# Design review: an antibody Fv against an Acidilobus MoaD family protein

The target was a MoaD family protein from Acidilobus.

Target sequence: MRVTVLFGGQLAEAAGVHREELELPEGSSLADLLGELGRIHGPRLTSAMAGRVLVLVNGRSAEPSRAGEVRLSDGDFISILPPVSGGLT

Starting Fv, numbered sequentially along each chain: VH: QVQLQQSGPRLVRPSQTLSLTCAISGDSISRRNAGWSWIRQSPSRGLEWLGRTTWRGEWEDDYAVSVKSRITVNPDTSRNQFTLQLNSVTPEDTALYYCARTLNLDGTPRFAFAYWGQGTLVTVSS VL: QSALTQPASVSGSPGQSITISCTGTSSDVGFYDFVSWYQQHPDKAPKVLLYEVSERPSGVSSRFSGSKSGNTASLTISGLQAEDQADYHCSSVDIFFRSVFGGGTKLTVL

In silico complex, binder last:
């Protein structure tokens, strides 16, 4: 399955891209995706993600601590952002 | 190819519920990641996106903050159509209403409205 | 969520180039690259001209081009023609993928 990852703020700088597409095994979880991103982008991204981040699946908040329970599907968008004051702007 | 045909009343009284239907031909409402939206247009507000429903193994709804408390977008897979329900309307809800579907490339939504219905002018008046 | 800011009107002569701006915030236009542009002639539904800032759907003239810098997206129409006289709308999404439109721009071809 193919998913699209969108990085905001300093996470885009850490990843070196604002957007990338990834192929994952069918039935992969959000935790699998986050692990794969760490493998692809290395310490710059994993260090940037060590703080609090906002993770959205198709615009909906997902708790990083429950990422293993979030199943991904073909065509999903995953946004990884720094925490945003005000949340809505 | 994809065609959207709208139907519904042109006059609604204040405090009533506005209901419109968008019938789909040339595609399935259950196409994964296709966004099925309602958009309205008025001289004072221009184009205003109201909400969307999308099939992703379950129906996922997204609504504009301004109408979130009053809106429902309902898919009807058996009739291959979707509806707008806007509760408690006022004259400020008078507008030309469109249904629209997002551009979908390689199964990925692009958040651009590529297909539009013909428009339905709805007047909210006593 | 506030509408994106577009100039109310622009004008140009046949053969000229014009640019229409669309200004949002760092939480919409400045955040993702999901900016799209629409042309709307009188009594007709909008027609998509560009998506993802600068991509043209099949069948859209290369005279229409797009760019973005910071929180402002731009539509440029080169080689203006009489049929370009229309209303032009921009759209983006916020971080939660809620769509937002600009106020619209009336283009007059003189």
């Amino acid at each position: 399955m193919r998913v699209t990852v969108l990085f905001g703020g300093q996470l885009a700088e850490a990843a070196g891209v604002h957007r990338e597409e990834l192929e994952l095994p069918e039935g992969s979880s959000l935790a699998d995706l986050l692990g794969e991103l760490g493998r692809i982008h290395g310490p710059r991204l994993t260090s940037a993600m060590a703080g609090r981040v906002l993770v959205l699946v198709n615009g909906r908040s997902a708790e990083p601590s429950r990422a293993g329970e979030v199943r991904l599907s073909d065509g999903d968008f995953i946004s990884i952002l720094p925490p945003v004051s005000g949340g809505l702007t | 190819q994809v065609q959207l045909q709208q139907s519904g009343p042109r006059l609604v009284r204040p405090s009533q519920t506005l209901s419109l239907t968008c019938a789909i031909s040339g595609d399935s409402i259950s196409r994964r990641n296709a966004g099925w939206s309602w958009i309205r247009q008025s001289p004072s507000r221009g184009l205003e996106w109201l909400g969307r429903t999308t099939w992703r193994g379950e129906w996922e709804d997204d609504y504009a903050v301004s109408v979130k408390s009053r809106i429902t977008v309902n898919p009807d897979t058996s009739r291959n159509q979707f509806t707008l329900q806007l509760n408690s309307v006022t004259p400020e809800d008078t507008a030309l209403y469109y249904c629209a579907r997002t551009l979908n490339l390689d199964g990925t939504p692009r958040f651009a409205f590529a297909y539009w219905g013909q428009g339905t002018l709805v007047t909210v008046s006593s | 969520q506030s509408a994106l800011t577009q100039p109310a009107s622009v004008s140009g002569s046949p053969g000229q180039s014009i640019t229409i701006s669309c200004t949002g915030t760092s939480s919409d236009v400045g955040f993702y690259d999901f900016v799209s542009w629409y042309q709307q002639h009188p009594d007709k539904a909008p027609k998509v001209l560009l998506y993802e800032v600068s991509e043209r759907p099949s069948g859209v003239s290369s005279r229409f081009s797009g760019s973005k810098s910071g929180n402002t997206a731009s539509l440029t129409i080169s080689g203006l023609q009489a049929e370009d006289q229309a209303d032009y709308h921009c759209s983006s999404v916020d971080i939660f993928f809620r769509s937002v439109f600009g106020g619209g721009t009336k283009l007059t071809v003189l």

All structures and binding effects here were predicted rather than measured, and experiments might show otherwise.

## The light-chain CDR-L3 and CDR-L1 loops

With light-chain R98N, affinity was predicted to fall below that of the starting design. Neither side chain at this CDR-L3 position held a lasting contact with the target, so the contacts did not explain the loss.

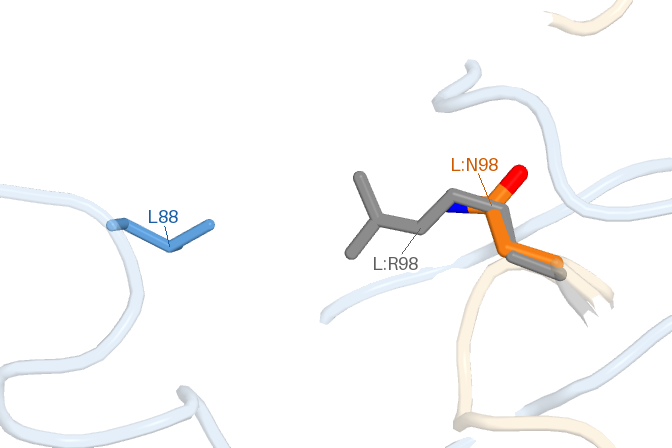
Light-chain R98N near target L88, with the old side chain in gray, the new one in orange and the target in blue. Here and below, any dashes link polar atoms that lie close in one sampled model; a bond that most other predictions lack is treated as absent in the text.

The computed verdict on light-chain F97N was a large loss in affinity. The phenylalanine had rested against target L6, N58, G59 and F77, and the mutant could not be placed reliably on the target. A small polar amide was probably a poor substitute for a ring covering leucine and phenylalanine side chains.

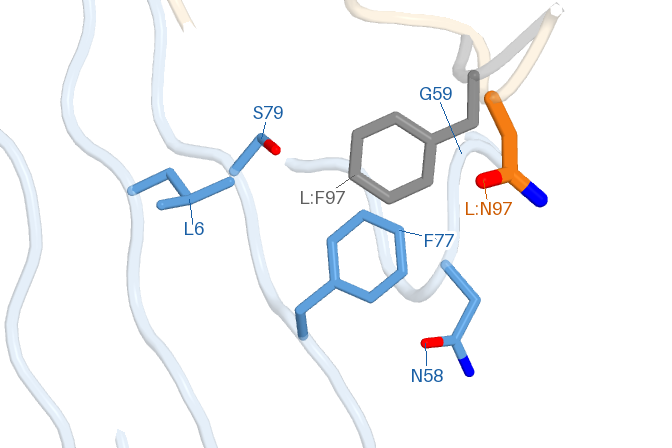
Light-chain F97N with target L6, N58, G59, F77 and S79.

The light-chain F97A mutant, set against the running best (still the starting design), was a weaker predicted binder. Alanine reached only target F77. Light-chain F31 gained a contact with target S79, but heavy-chain T108 and P109 came away from target F77, suggesting that the ring had also helped seat CDR-H3.

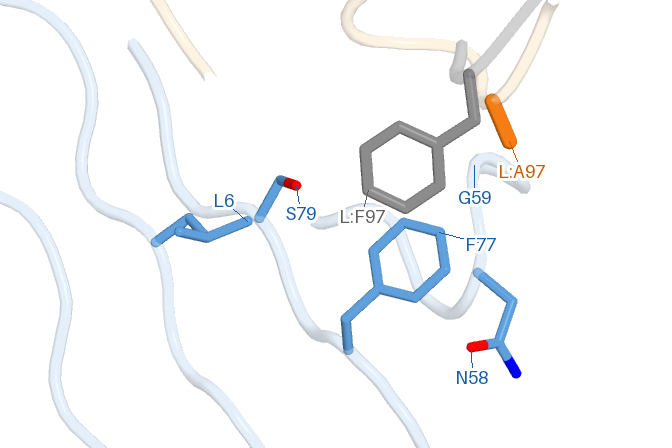
Light-chain F97A with target L6, N58, G59, F77 and S79.

The modelled interaction suffered badly with light-chain F31Y+I95H+R98V. Light-chain F31 had lain against target G8 and L81, and light-chain I95 against that same leucine, while R98 had no stable partner. The mutant gave no trustworthy binding arrangement. More polar groups around target L81 may have been unfavorable, but no single change could be blamed.

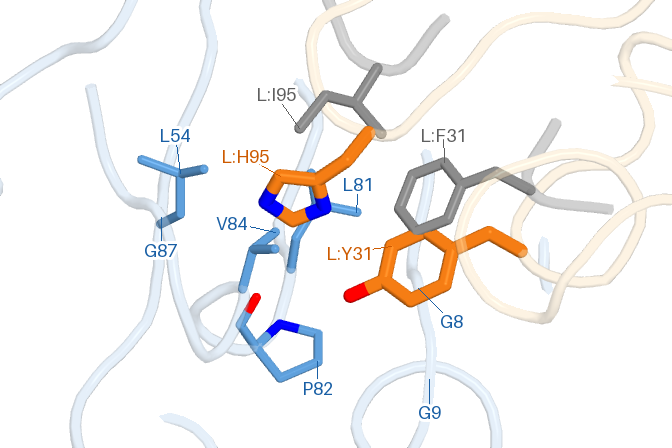
Light-chain F31Y+I95H with target residues including G8, L54, L81 and V84.

For light-chain G30D, the model expected binding to rise, and this mutant became the running best. Neither residue at this CDR-L1 position engaged the target, although heavy-chain R32 gained a hydrogen bond to target S73. Replacing a flexible glycine may have steadied the loop, but the contacts did not establish a cause.

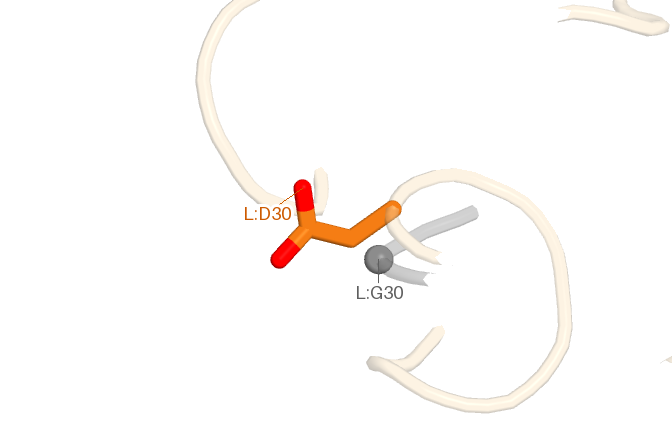
Light-chain G30D, with no target residue near enough to show.

## CDR-H1, CDR-L1 and neighboring loops

With heavy-chain G35E, affinity was predicted to hold steady. Neither glycine nor glutamate at this CDR-H1 position made a persistent target contact, and the change was not kept.

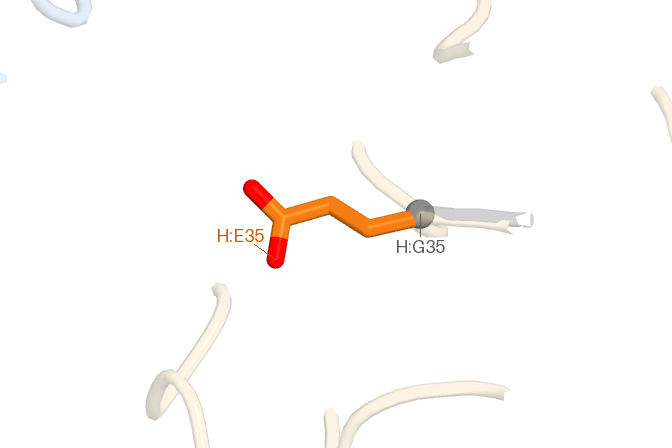
Heavy-chain G35E, with no target residue near enough to show.

The forecast for light-chain Y32L was a gain in affinity, and it joined G30D in the running best. The CDR-L1 tyrosine had leaned on target L6 and hydrogen-bonded to target S79. Leucine gave up that bond and only grazed L6, but light-chain F34 now settled against L6. The smaller side chain may have let its aromatic neighbor fit this hydrophobic strand better, outweighing the lost bond.

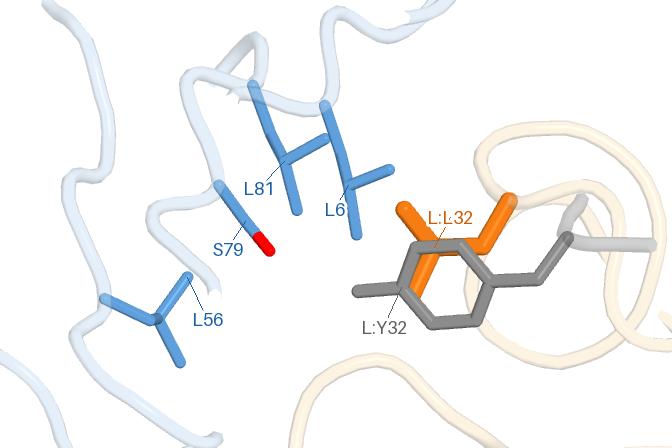
Light-chain Y32L with target L6, L56, S79 and L81.

The mutant combining heavy-chain N33L+D106P with light-chain F97L was a weaker predicted binder than the running best. Heavy-chain L33 lacked the amide that had hydrogen-bonded to the backbone of target D74, and heavy-chain P106 lost a backbone hydrogen bond to target R2. Light-chain L97 kept target N58 and F77 but lost L6 and G59.

Elsewhere, heavy-chain R32 bonded to the backbone of target D74, and heavy-chain R56 left target R60 to engage G75 and D76, while heavy-chain E60 lost its salt bridge to target R60. The new polar contacts apparently did not make up for the losses, though the cost of each change was not isolated.

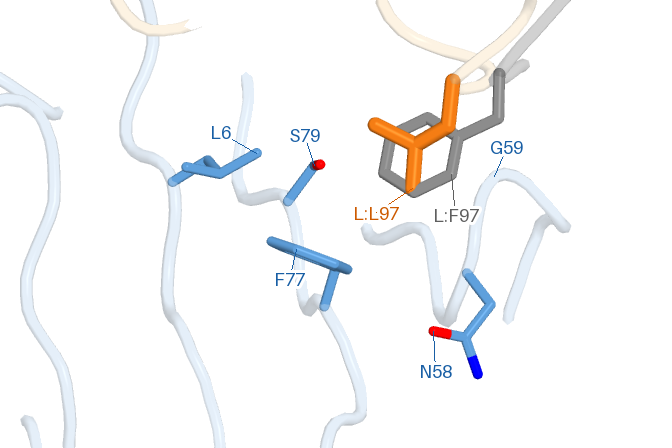
Light-chain F97L with target L6, N58, G59, F77 and S79.

## CDR-H3 and the edge of the interface

The modelled interaction was essentially unaffected by heavy-chain F111L, which was not kept. Leucine lost the contact that this CDR-H3 ring had made with target F77. Meanwhile light-chain F31 reached target L6, and heavy-chain R56 moved away from the like charge of target R60, which may have offset the loss.

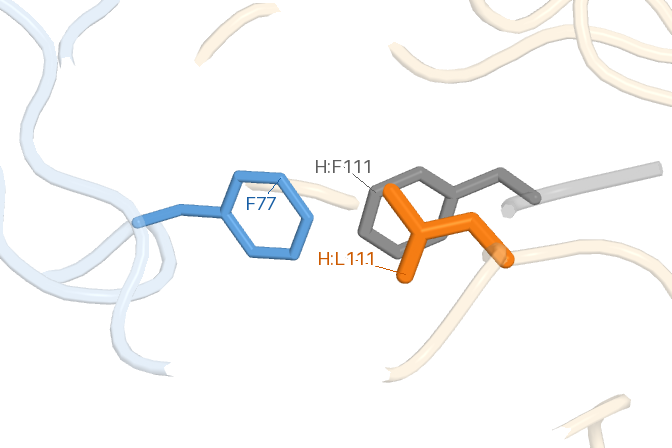
Heavy-chain F111L with target F77.

For heavy-chain T108R, the model expected binding to hold, and the running best stood. Threonine had hydrogen-bonded to target R2 and touched target F77. Arginine did neither and put its positive charge near R2. The contacts did not explain why this exchange carried no clear cost.

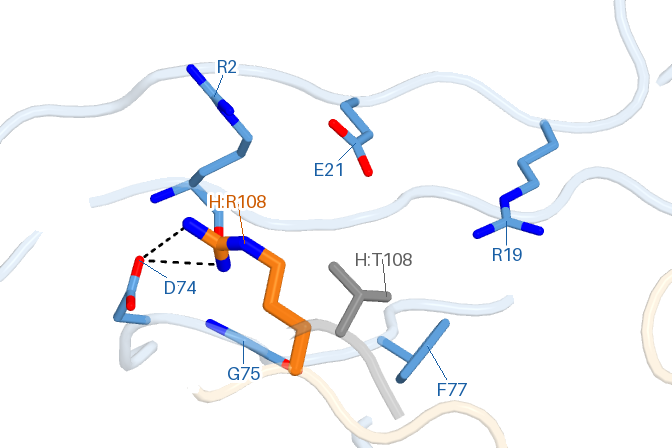
Heavy-chain T108R with target residues including R2, R19, E21 and F77.

With heavy-chain A34R+E58R and light-chain S99A, affinity was predicted to rise, and all three changes entered the running best. These positions, in CDR-H1, CDR-H2 and CDR-L3 respectively, had no lasting target contact before or after. Longer-range electrostatics or altered loop shape could have contributed, but the contacts offered no explanation, and no one change could take the credit.

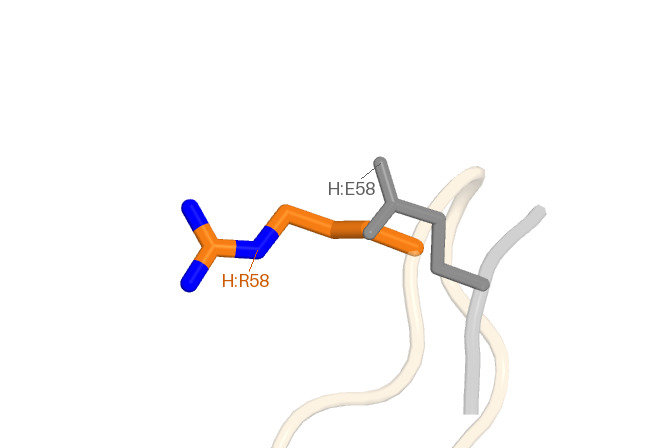
Heavy-chain E58R, with no target residue near enough to show.

The computed verdict on heavy-chain F111I was a loss in affinity. Like leucine earlier, isoleucine lost target F77. This time heavy-chain T108 and P109 also left F77, and light-chain F31 left target L81. Branching close to the backbone may have disturbed CDR-H3 in a way leucine did not, although the two were tried on different backgrounds.

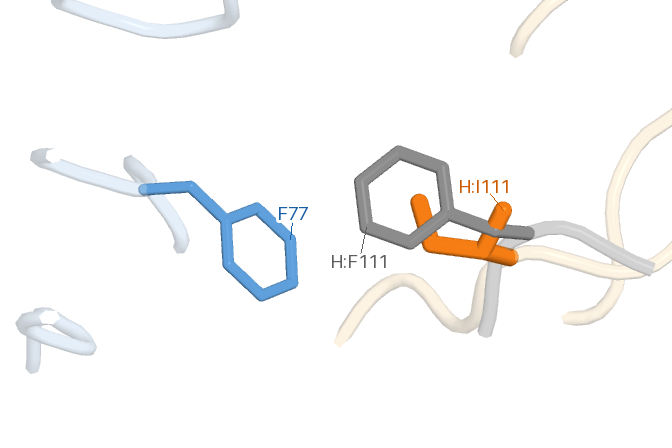
Heavy-chain F111I with target F77.

The heavy-chain T102L mutant, set against the running best, was an equivalent predicted binder and was set aside. Neither residue at this CDR-H3 position engaged the target. Light-chain I95 and F96 picked up target L56 and L88 respectively, without evident benefit.

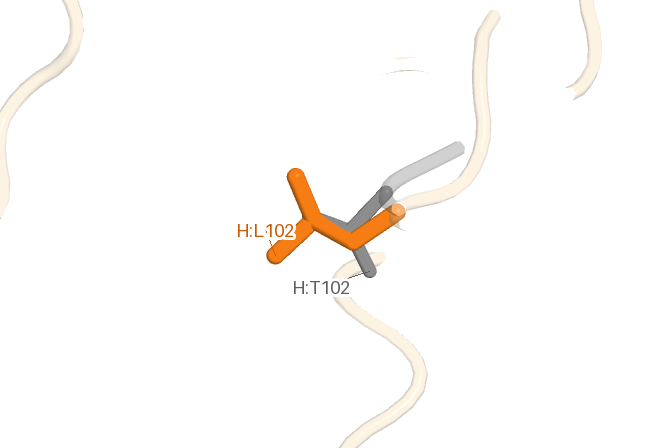
Heavy-chain T102L, with no target residue near enough to show.

The modelled interaction was little altered by heavy-chain G35E+T108R with light-chain V93I, and none was retained. Heavy-chain R108 traded target F77 for a hydrogen bond to target T4 and contact with G75, while the other two positions remained without stable partners. Light-chain F34 and I95 gained target R19 and L88 respectively, but heavy-chain D62 lost its salt bridge to target R60. Gains and losses may have cancelled.

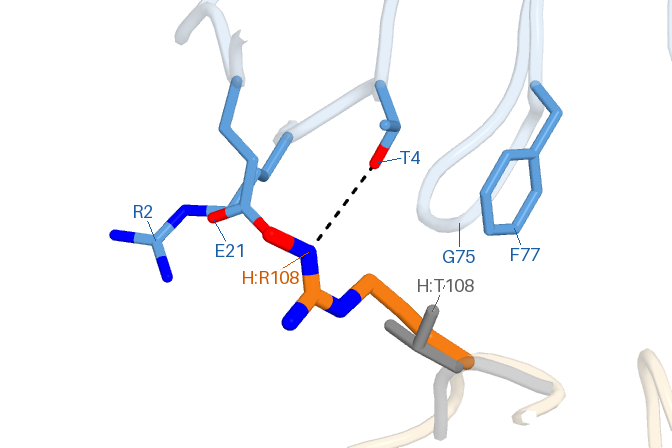
Heavy-chain T108R with target R2, T4, E21, G75 and F77.

## The loops around target F77 and L81

For heavy-chain R32H with light-chain F34Y+F97S, the model expected binding to fall sharply. Light-chain S97 lost target L6 and only skimmed N58, G59 and F77. Light-chain Y34 kept target F77 but exchanged L6 for contact and a hydrogen bond with target R19. Heavy-chain H32 bonded to the backbone of target D74, which the arginine had only brushed.

The Fv also shifted on the target: heavy-chain N33 switched its hydrogen bond from the backbone of target D74 to that of G75, and heavy-chain T108 and P109 left target F77. Given the single mutants at light-chain 97, losing that ring probably contributed, but its share was not isolated.

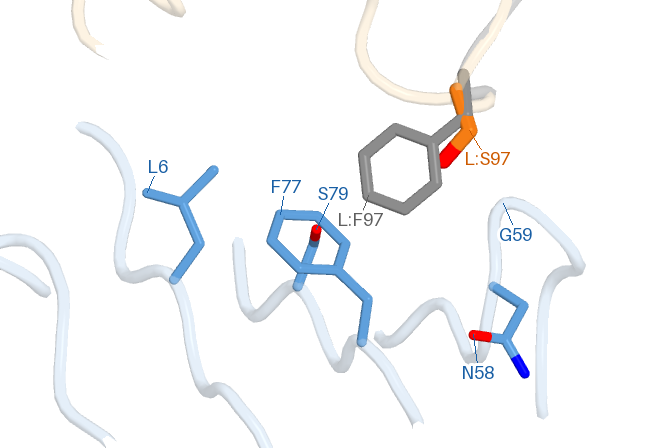
Light-chain F97S with target L6, N58, G59, F77 and S79.

With light-chain I95A, affinity was predicted to fall. The CDR-L3 isoleucine had sat against target L81, whereas alanine made only glancing contact with target L56, G59 and L81. Light-chain F31 also lost target L81, although light-chain F96 gained target L88. The larger hydrophobic side chain probably helped keep this patch filled.

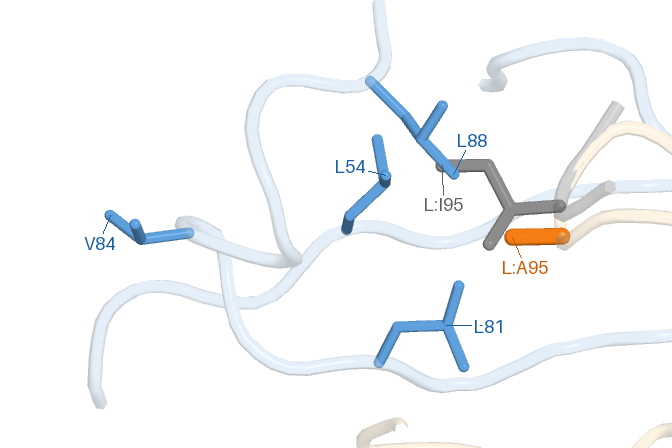
Light-chain I95A with target L54, L81, V84 and L88.

The forecast for heavy-chain D106G was no real difference in affinity, and it was not kept. This CDR-H3 aspartate's earlier backbone bond to target R2 was already absent in the running best, and glycine added no contact.

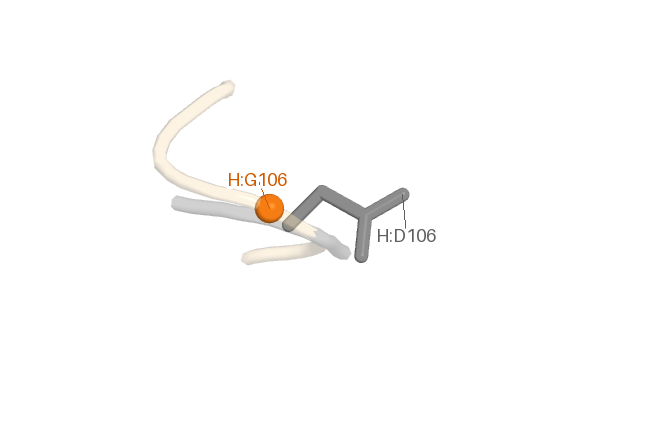
Heavy-chain D106G, with no target residue near enough to show.

## The whole interface

The best design overall carried heavy-chain A34R+E58R and light-chain G30D+Y32L+S99A. It was predicted to bind far better than the starting Fv, and its interface was modelled with confidence.

Final sequence: VH: QVQLQQSGPRLVRPSQTLSLTCAISGDSISRRNRGWSWIRQSPSRGLEWLGRTTWRGRWEDDYAVSVKSRITVNPDTSRNQFTLQLNSVTPEDTALYYCARTLNLDGTPRFAFAYWGQGTLVTVSS VL: QSALTQPASVSGSPGQSITISCTGTSSDVDFLDFVSWYQQHPDKAPKVLLYEVSERPSGVSSRFSGSKSGNTASLTISGLQAEDQADYHCSSVDIFFRAVFGGGTKLTVL

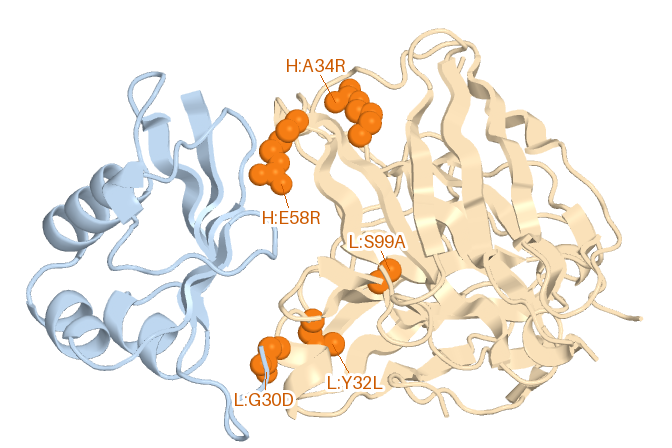
The final complex, with the target in pale blue, the binder in pale orange and side chains that differ from the start as orange spheres.

The predictions favored hydrophobic cover over the target's strand residues L6, L56, F77 and L81. Light-chain F97 was the clearest preference, since every mutant that replaced it, alone or in combination, fared worse. Light-chain 95 favored isoleucine's bulk over alanine beside target L81. Light-chain F31, F34 and F96 completed the cover, and light-chain 32 did better as leucine than as tyrosine. Heavy-chain T108, P109 and F111 flanked target F77 with more latitude: arginine was tolerated at 108 and leucine at 111, though isoleucine at 111 was not.

Around that patch, the best design paired acidic heavy-chain E60 and D62 with target R60, and light-chain E52 with target R19, while heavy-chain N33 hydrogen-bonded to the backbone of target D74. None of these was changed alone, so their individual worth remained untested.

On this evidence, the predictions favored preserving those polar partners and the central hydrophobic side chains while exploring the surrounding positions, where most of the retained changes lay. They argued against shrinking light-chain 95 or 97, making 97 polar, or trading hydrophobic cover for extra hydrogen bonds at the rim.